User: The target is hydrogenase maturation factor HypA from an unclassified Bacteroidota: MHELSIVTNILDTIEENAISHNATIVHEIELEVGELAGVEFDALEFAMEHAPKSELLKNVKFNILKVKPIAKCQICQFEFETSEYASDCPKCKSFKTEIIKGNELKIKSFKMD

The starting binder is a nanobody: QVQLQESGGGLVQAGDSLRLSCTTSGSISSFYVMGWFRQAPGEEREFGASINRGGNTLYADSVKGRFTISRDNAKNTVYLQMNSLKAEDTAVYYCAASDDPFLLIGKDYDYWGQGTQVTVSS

Computed backbone of the complex, before any changes:
Amino acid sequence: MHELSIVTNILDTIEENAISHNATIVHEIELEVGELAGVEFDALEFAMEHAPKSELLKNVKFNILKVKPIAKCQICQFEFETSEYASDCPKCKSFKTEIIKGNELKIKSFKMD
Amino acid sequence: QVQLQESGGGLVQAGDSLRLSCTTSGSISSFYVMGWFRQAPGEEREFGASINRGGNTLYADSVKGRFTISRDNAKNTVYLQMNSLKAEDTAVYYCAASDDPFLLIGKDYDYWGQGTQVTVSS
Repeated sequence: MHELSIVTNILDTIEENAISHNATIVHEIELEVGELAGVEFDALEFAMEHAPKSELLKNVKFNILKVKPIAKCQICQFEFETSEYASDCPKCKSFKTEIIKGNELKIKSFKMD
Repeated sequence: QVQLQESGGGLVQAGDSLRLSCTTSGSISSFYVMGWFRQAPGEEREFGASINRGGNTLYADSVKGRFTISRDNAKNTVYLQMNSLKAEDTAVYYCAASDDPFLLIGKDYDYWGQGTQVTVSS
């Protein structure tokens, strides 16, 4: 995943929304970034600093909330924190588990005038 | 009712190309983002590529440089051009669309097709 492309998509999305609400400036963008979203965090921060921005977004501040992954066992339904895909269930030892949280990147909120 | 229909899947040899199509029952421009996902047997469904209304694209690292997502608003169709196919590309490929402009990476899309099988033999 190229982090500059991600940031460009975020800025485009926010700008489209801000223009539709007749905003003149965007102050803040809050992101939820899952630790399993396939995003290199330092590269994302670099891209946020250096991506081209319109006047509407020129001074925007990004706030990032890192989200820990949660898996759910398909056999016993136990939910558990994990750092990787394909984790074994700690309760029943089944490898049939699925990530249910922490694999997404979302715009949580933004502030504009 | 939103309906998405994939087509173009099949059996091909490693190194071949294949183009998938996804046709929508309504205007394609009504969605904020459309994407292609894939699911190999025994694996979780994974993101492949997406395109938003502004034409901005994202690609998973596993397909970047080999796959190209594009769209034709007049035909209400999104395409996935798959080049240099490998055995590990074997999966059911799903078209998806979302009314949520704020989900950029993830699989919680609002509308899904039934899927089309792509099998790459070596």

Where do they meet?

Reply: Counting sequentially along each chain, without antibody numbering, the binder's CDR2 lies against a target helix spanning S5 to E16. Its CDR3 touches that helix too and pairs backbones with the target strand at L105 and I107. These structures, and every effect on binding, are computed estimates rather than measurements.

User: The first mutant combines Y32P and N52R. Y32, in CDR1, has no steady contact, while N52, in CDR2, hydrogen-bonds to target N9 and D12. Would this be a step backward?

Reply: No, a large predicted step forward, and it becomes the working design. P32 makes no steady contact either, and R52 only grazes target N9 and T13. Binder T57 gains a backbone hydrogen bond to target N9, while binder R53 loses its salt bridge to target E16. These contacts don't explain the gain, and neither mutation can be credited alone.

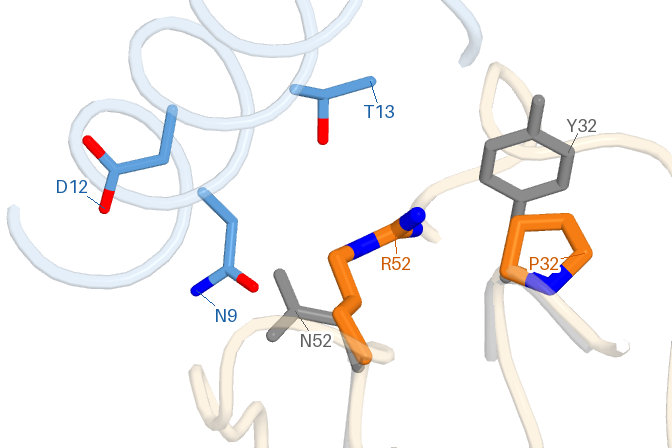
N52R and Y32P with target N9, D12 and T13, showing old side chains in gray, new ones in orange and target residues in blue. Here and below, any dashes link polar atoms that lie close in one sampled model; the text follows the consensus of the predictions, so the two can differ.

User: Besides that T57 bond, binder F102 in CDR3 packs against target T13, I107 and F110. What's the verdict on T57I with F102Y?

Reply: Unfavourable, with weaker predicted binding. Y102 keeps the packing and adds a hydrogen bond to target N17, but I57 loses the bond to N9. That loss, or a hydroxyl near a greasy patch, may be responsible.

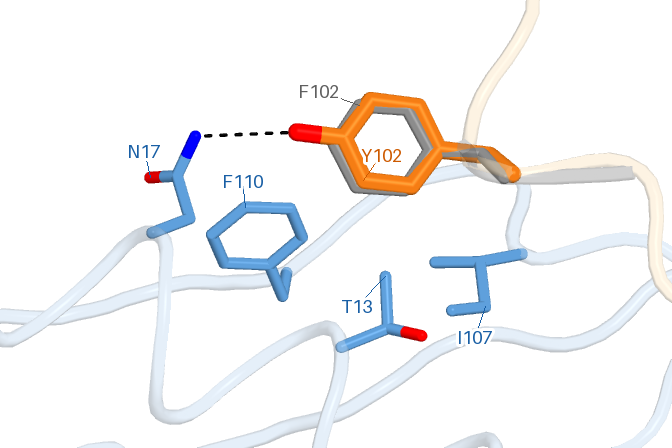
F102Y with target T13, N17, I107 and F110.

User: Binder L58, in CDR2, rests on target S5 and I6. Rate L58V: helps, hurts, or neutral?

Reply: It hurts predicted binding badly. V58 hardly reaches target I6 and N9. Valine is a carbon shorter and probably cannot fill the space against the helix.

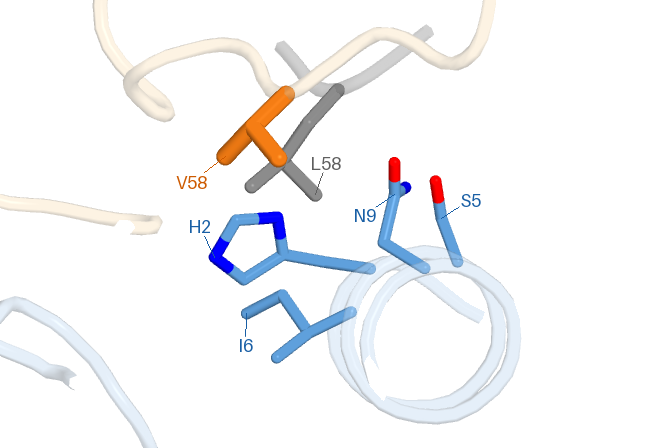
L58V with target H2, S5, I6 and N9.

User: Does T57S with L58F sacrifice binding strength? The old pair meets target N9 through the backbone and S5 and I6 through the leucine.

Reply: Yes, a great deal in the prediction. S57 keeps its backbone bond, but F58 packs only against target I6, and binder K107 loses its salt bridge to target E98. A rigid ring may fit poorly here, though the serine could contribute.

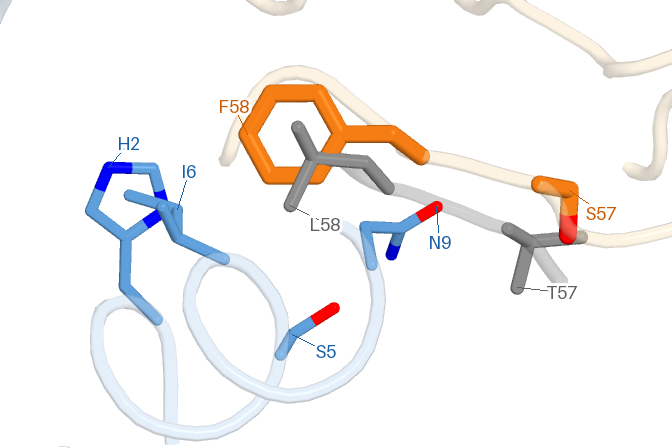
L58F and T57S with target H2, S5, I6 and N9.

User: Binder L104, in CDR3, sits between helix and strand, touching target N9, I10, L105 and I107. Would L104F be a step backward?

Reply: No, it's a predicted step forward and joins the working design. F104 keeps those contacts and the backbone bond to target L105, and also reaches target T13, while binder I105 picks up target A37. The ring plausibly fills this largely hydrophobic groove better than leucine.

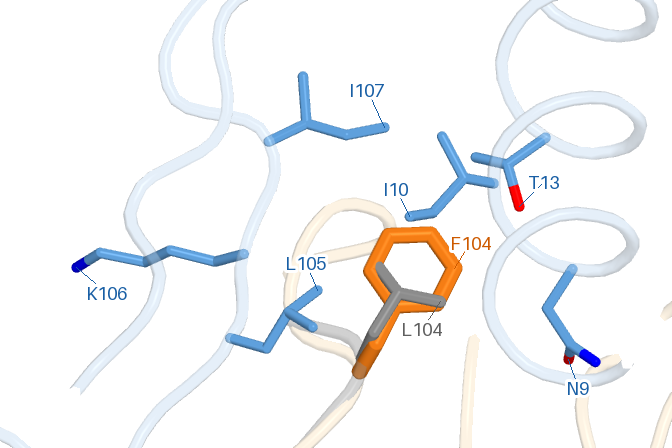
L104F with target N9, I10, T13, L105, K106 and I107.

User: Binder R52 now hydrogen-bonds to target T13, P101 brushes it, and F102 covers target T13, I107 and F110. What's the verdict on R52N, P101H and F102T together?

Reply: Very unfavourable for predicted binding. No reliable bound arrangement emerges, so there are no new contacts to read. Losing the ring, the proline's rigidity or the arginine's reach could each matter.

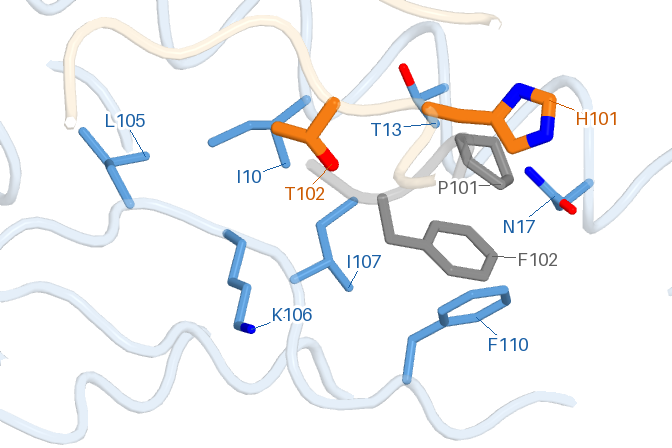
F102T and P101H with target I10, T13, N17, L105, K106, I107 and F110.

User: Binder L58 currently contacts target S5, I6 and N9. Rate L58M: helps, hurts, or neutral?

Reply: The prediction is that it hurts. M58 touches target M1 and N9 but leaves S5 and I6. With valine and phenylalanine also faring poorly, leucine's particular shape seems to matter beyond its greasiness.

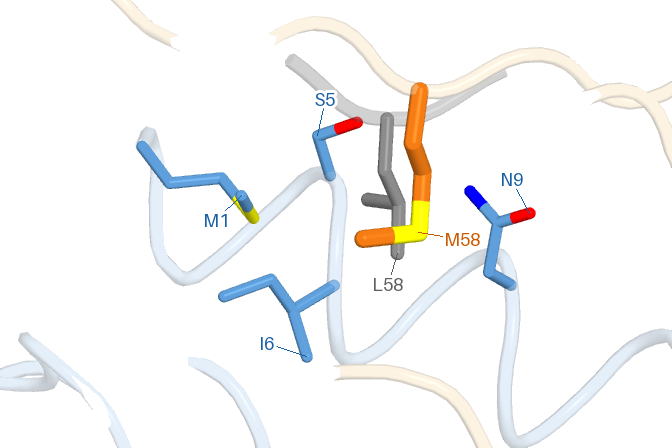
L58M with target M1, S5, I6 and N9.

User: Binder N56, in CDR2, lies against target N9 and hydrogen-bonds to D12, while binder L103 skims target L105 and K106. Does N56Q with L103R sacrifice strength?

Reply: Yes, modelled strength drops. Q56 loses the hydrogen bond and the close packing, and R103 remains peripheral. Glutamine may be too long for this spot, or the arginine may be unwelcome beside target K106.

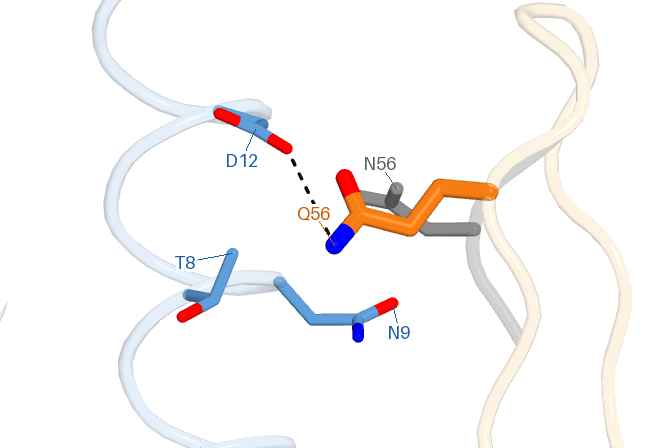
N56Q with target T8, N9 and D12.

User: Binder F102 and F104 both pack across helix and strand, with L103 making little contact between them. Would F102I, L103F and F104V be a step backward?

Reply: Yes, a large predicted one, and the binder has no dependable placement on the target. Shrinking both packing residues at once may leave too little to anchor CDR3, but the mutations can't be judged separately.

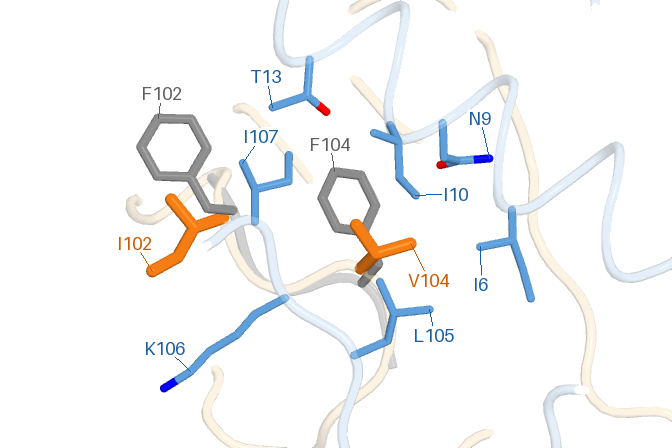
F104V and F102I with target I6, N9, I10, T13, L105, K106 and I107.

User: What's the verdict on F102W with L103K? Binder F102 still covers target T13, I107 and F110, and L103 skims the strand.

Reply: Unfavourable: binding is expected to weaken. W102 extends to target I14 and N17, K103 stays marginal, and framework residue E44 loses its hold on target E98 and I99. The bigger ring may shift the binder, or the lysine may repel target K106. Extra contact doesn't guarantee a gain.

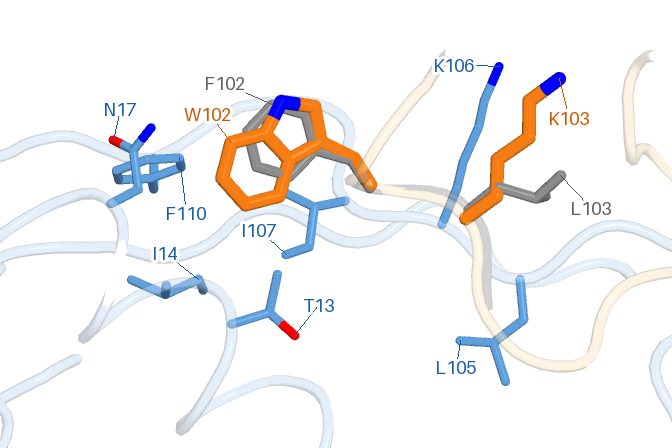
F102W and L103K with target T13, I14, N17, L105, K106, I107 and F110.

User: Binder G54, in CDR2, has no steady contact. Rate G54R: helps, hurts, or neutral?

Reply: Neutral in the prediction, so the working design stays. R54 packs against target D12 and forms a salt bridge with it. On an exposed surface, the cost of shedding water and fixing a long side chain may cancel that attraction.

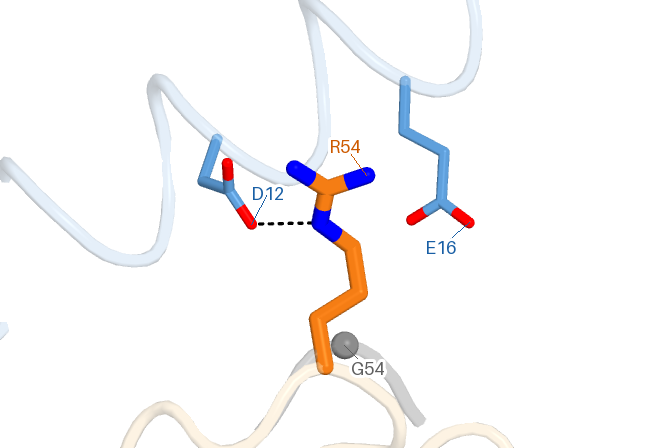
G54R with target D12 and E16.

User: Now G54R comes with N56S and F104I. G54 is free of contacts, N56 meets target N9 and D12, and F104 fills the groove. Does this sacrifice strength?

Reply: No, predicted strength improves, and all three mutations enter the working design. R54 forms salt bridges with target D12 and E15 and rests against E16. S56 hydrogen-bonds to target N9 and D12, and I104 keeps the groove contacts except T13. Since G54R alone is neutral, the gain seems to need one or both companions. Perhaps the small serine lets CDR2 settle closer.

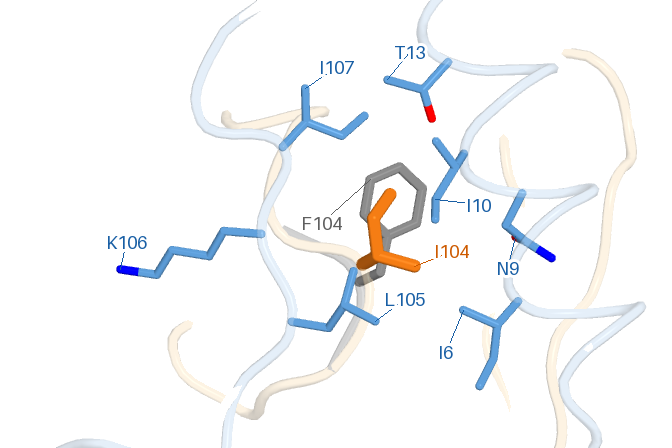
F104I with target I6, N9, I10, T13, L105, K106 and I107.

User: With binder R54 on that acidic patch and I104 in the groove, would R54Y plus I104Y be a step backward?

Reply: Yes, computed binding worsens sharply. Y54 touches only target E16, without salt bridges. Y104 adds hydrogen bonds to target T13 and the N9 backbone, but binder R52 loses its own bonds to those residues. The hydroxyl may displace R52, compounding the lost charge.

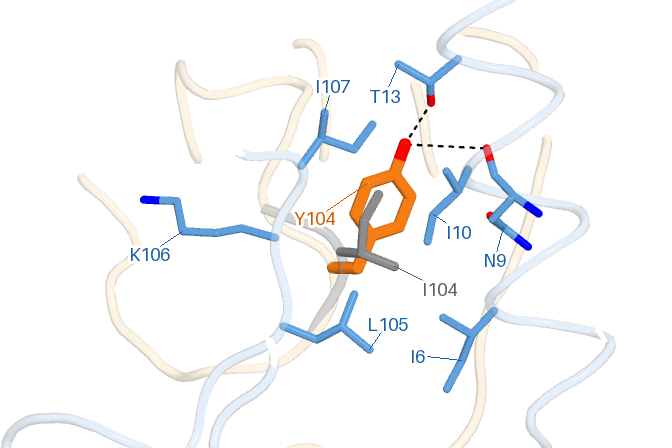
I104Y with target I6, N9, I10, T13, L105, K106 and I107.

User: What's the verdict on F102R alone, replacing the ring that lies on target T13, I107 and F110?

Reply: Neutral. Predicted binding is about the same, and F102 stays. R102 gives up target T13 and F110 but keeps both the packing and the backbone bond with I107. That suggests the ring is dispensable here, with arginine's long hydrocarbon stem covering enough of the strand.

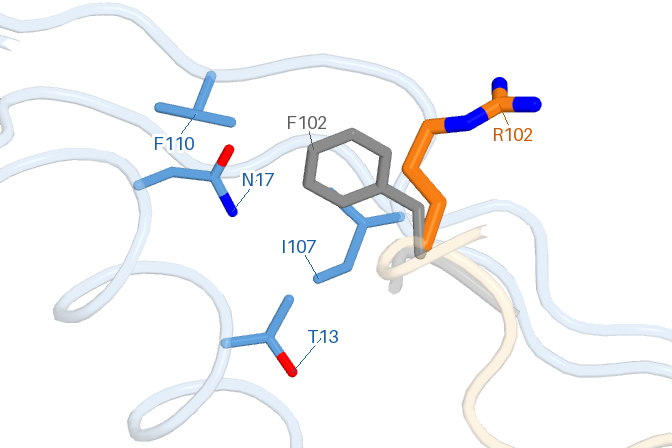
F102R with target T13, N17, I107 and F110.

User: Binder R53 again pairs with target E16, R54 with D12 and E15, and L58 packs against M1, S5 and I6. Rate R53G, R54W and L58M together: helps, hurts, or neutral?

Reply: They hurt the prediction severely. G53 has no steady contact, W54 lies across target D12, T13 and E16, and M58 shifts to target I6 and N9. Removing both positive charges from an acidic surface is a likely cause, and L58M is already unfavourable alone.

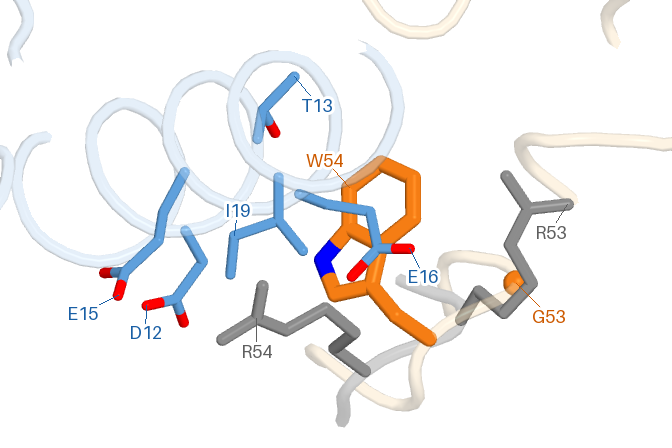
R54W and R53G with target D12, T13, E15, E16 and I19.

User: Binder R52 hydrogen-bonds to target N9 and T13, and binder D108, in CDR3, sits near the like-charged target E104. Does R52Q with D108S sacrifice strength?

Reply: Yes, some predicted strength goes. Q52 keeps bonds to both partners and S108 hydrogen-bonds to target E104, which looks attractive. However, binder R54 loses target E15, and binder S56 loses its bond to target N9. Arginine at 52 may help hold CDR2 in place, though this pair can't establish that.

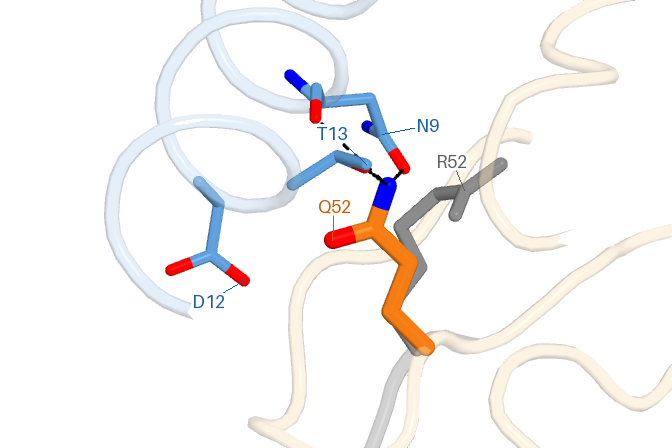
R52Q with target N9, D12 and T13.

User: Binder R54 holds the acidic patch, L103 now packs against target E104 and K106, and I104 occupies the groove. Would R54G, L103S and I104F be a step backward?

Reply: Yes, a big one by prediction. G54 and S103 make no steady contact, and binder R53 loses target E16. F104 regains target T13 but loses its backbone bond to target L105. Phenylalanine serves well earlier, so the trouble may lie in the lost support around it.

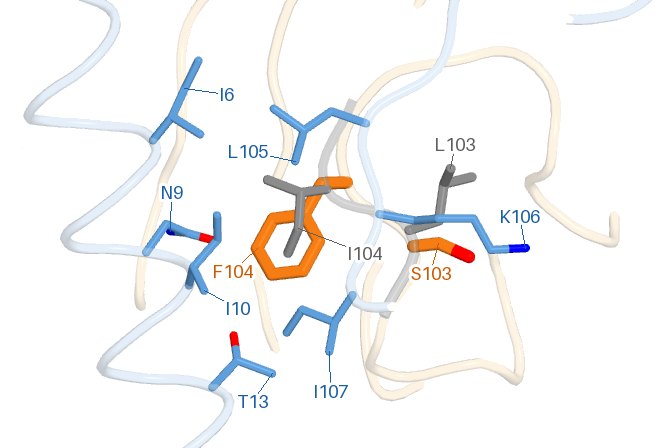
I104F and L103S with target I6, N9, I10, T13, L105, K106 and I107.

User: What's the verdict on R53A, at the binder residue that forms a salt bridge with target E16?

Reply: Unfavourable, with weaker modelled binding. A53 scarcely reaches E16, binder R54 loses its salt bridges to target D12 and E15, and binder S56 loses its backbone bond to D12. R53 therefore appears to position its neighbours as well as supply charge.

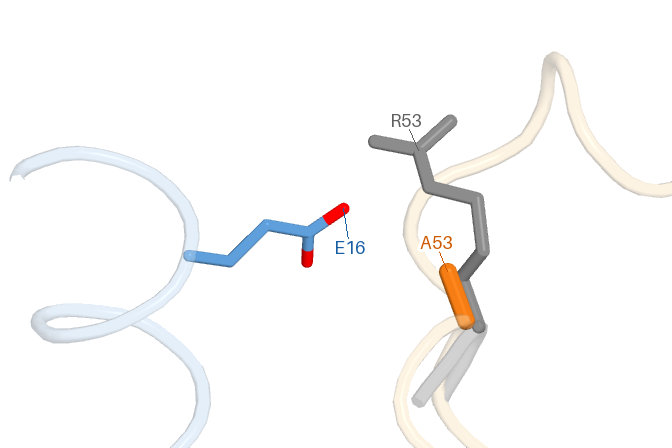
R53A with target E16.

User: Which design comes out best overall?

Reply: The working design, with Y32P, N52R, G54R, N56S and L104I relative to the start. It is predicted to bind far better, with a confidently modelled interface.

Its sequence is: QVQLQESGGGLVQAGDSLRLSCTTSGSISSFPVMGWFRQAPGEEREFGASIRRRGSTLYADSVKGRFTISRDNAKNTVYLQMNSLKAEDTAVYYCAASDDPFLIIGKDYDYWGQGTQVTVSS

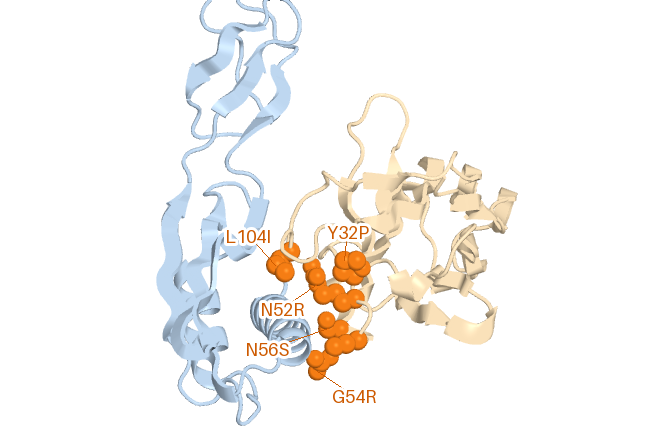
The whole final complex, with the target pale blue, the binder pale orange and side chains that differ from the start as orange spheres.

User: What does this target want from a binder?

Reply: Along the helix, the predictions favor arginines at binder 53 and 54 facing target D12, E15 and E16, although 54 brings no gain alone. They also favor arginine at 52 and a short polar residue at 56, bonding to target N9, D12 and T13. Leucine at 58, against target S5 and I6, beats every replacement tried.

Along the strand, they favor CDR3 backbone pairing with target L105 and I107, a hydrophobic isoleucine or phenylalanine at binder 104, and the unchanged I105 against target M1 and I6. Binder 102 takes phenylalanine or arginine, while leucine at 103 is the safer choice because its replacements appear only in weaker combinations.

They argue against stripping positive charge from CDR2, reshaping 58, shrinking 102 and 104 together, or adding contacts at the expense of neighbouring ones.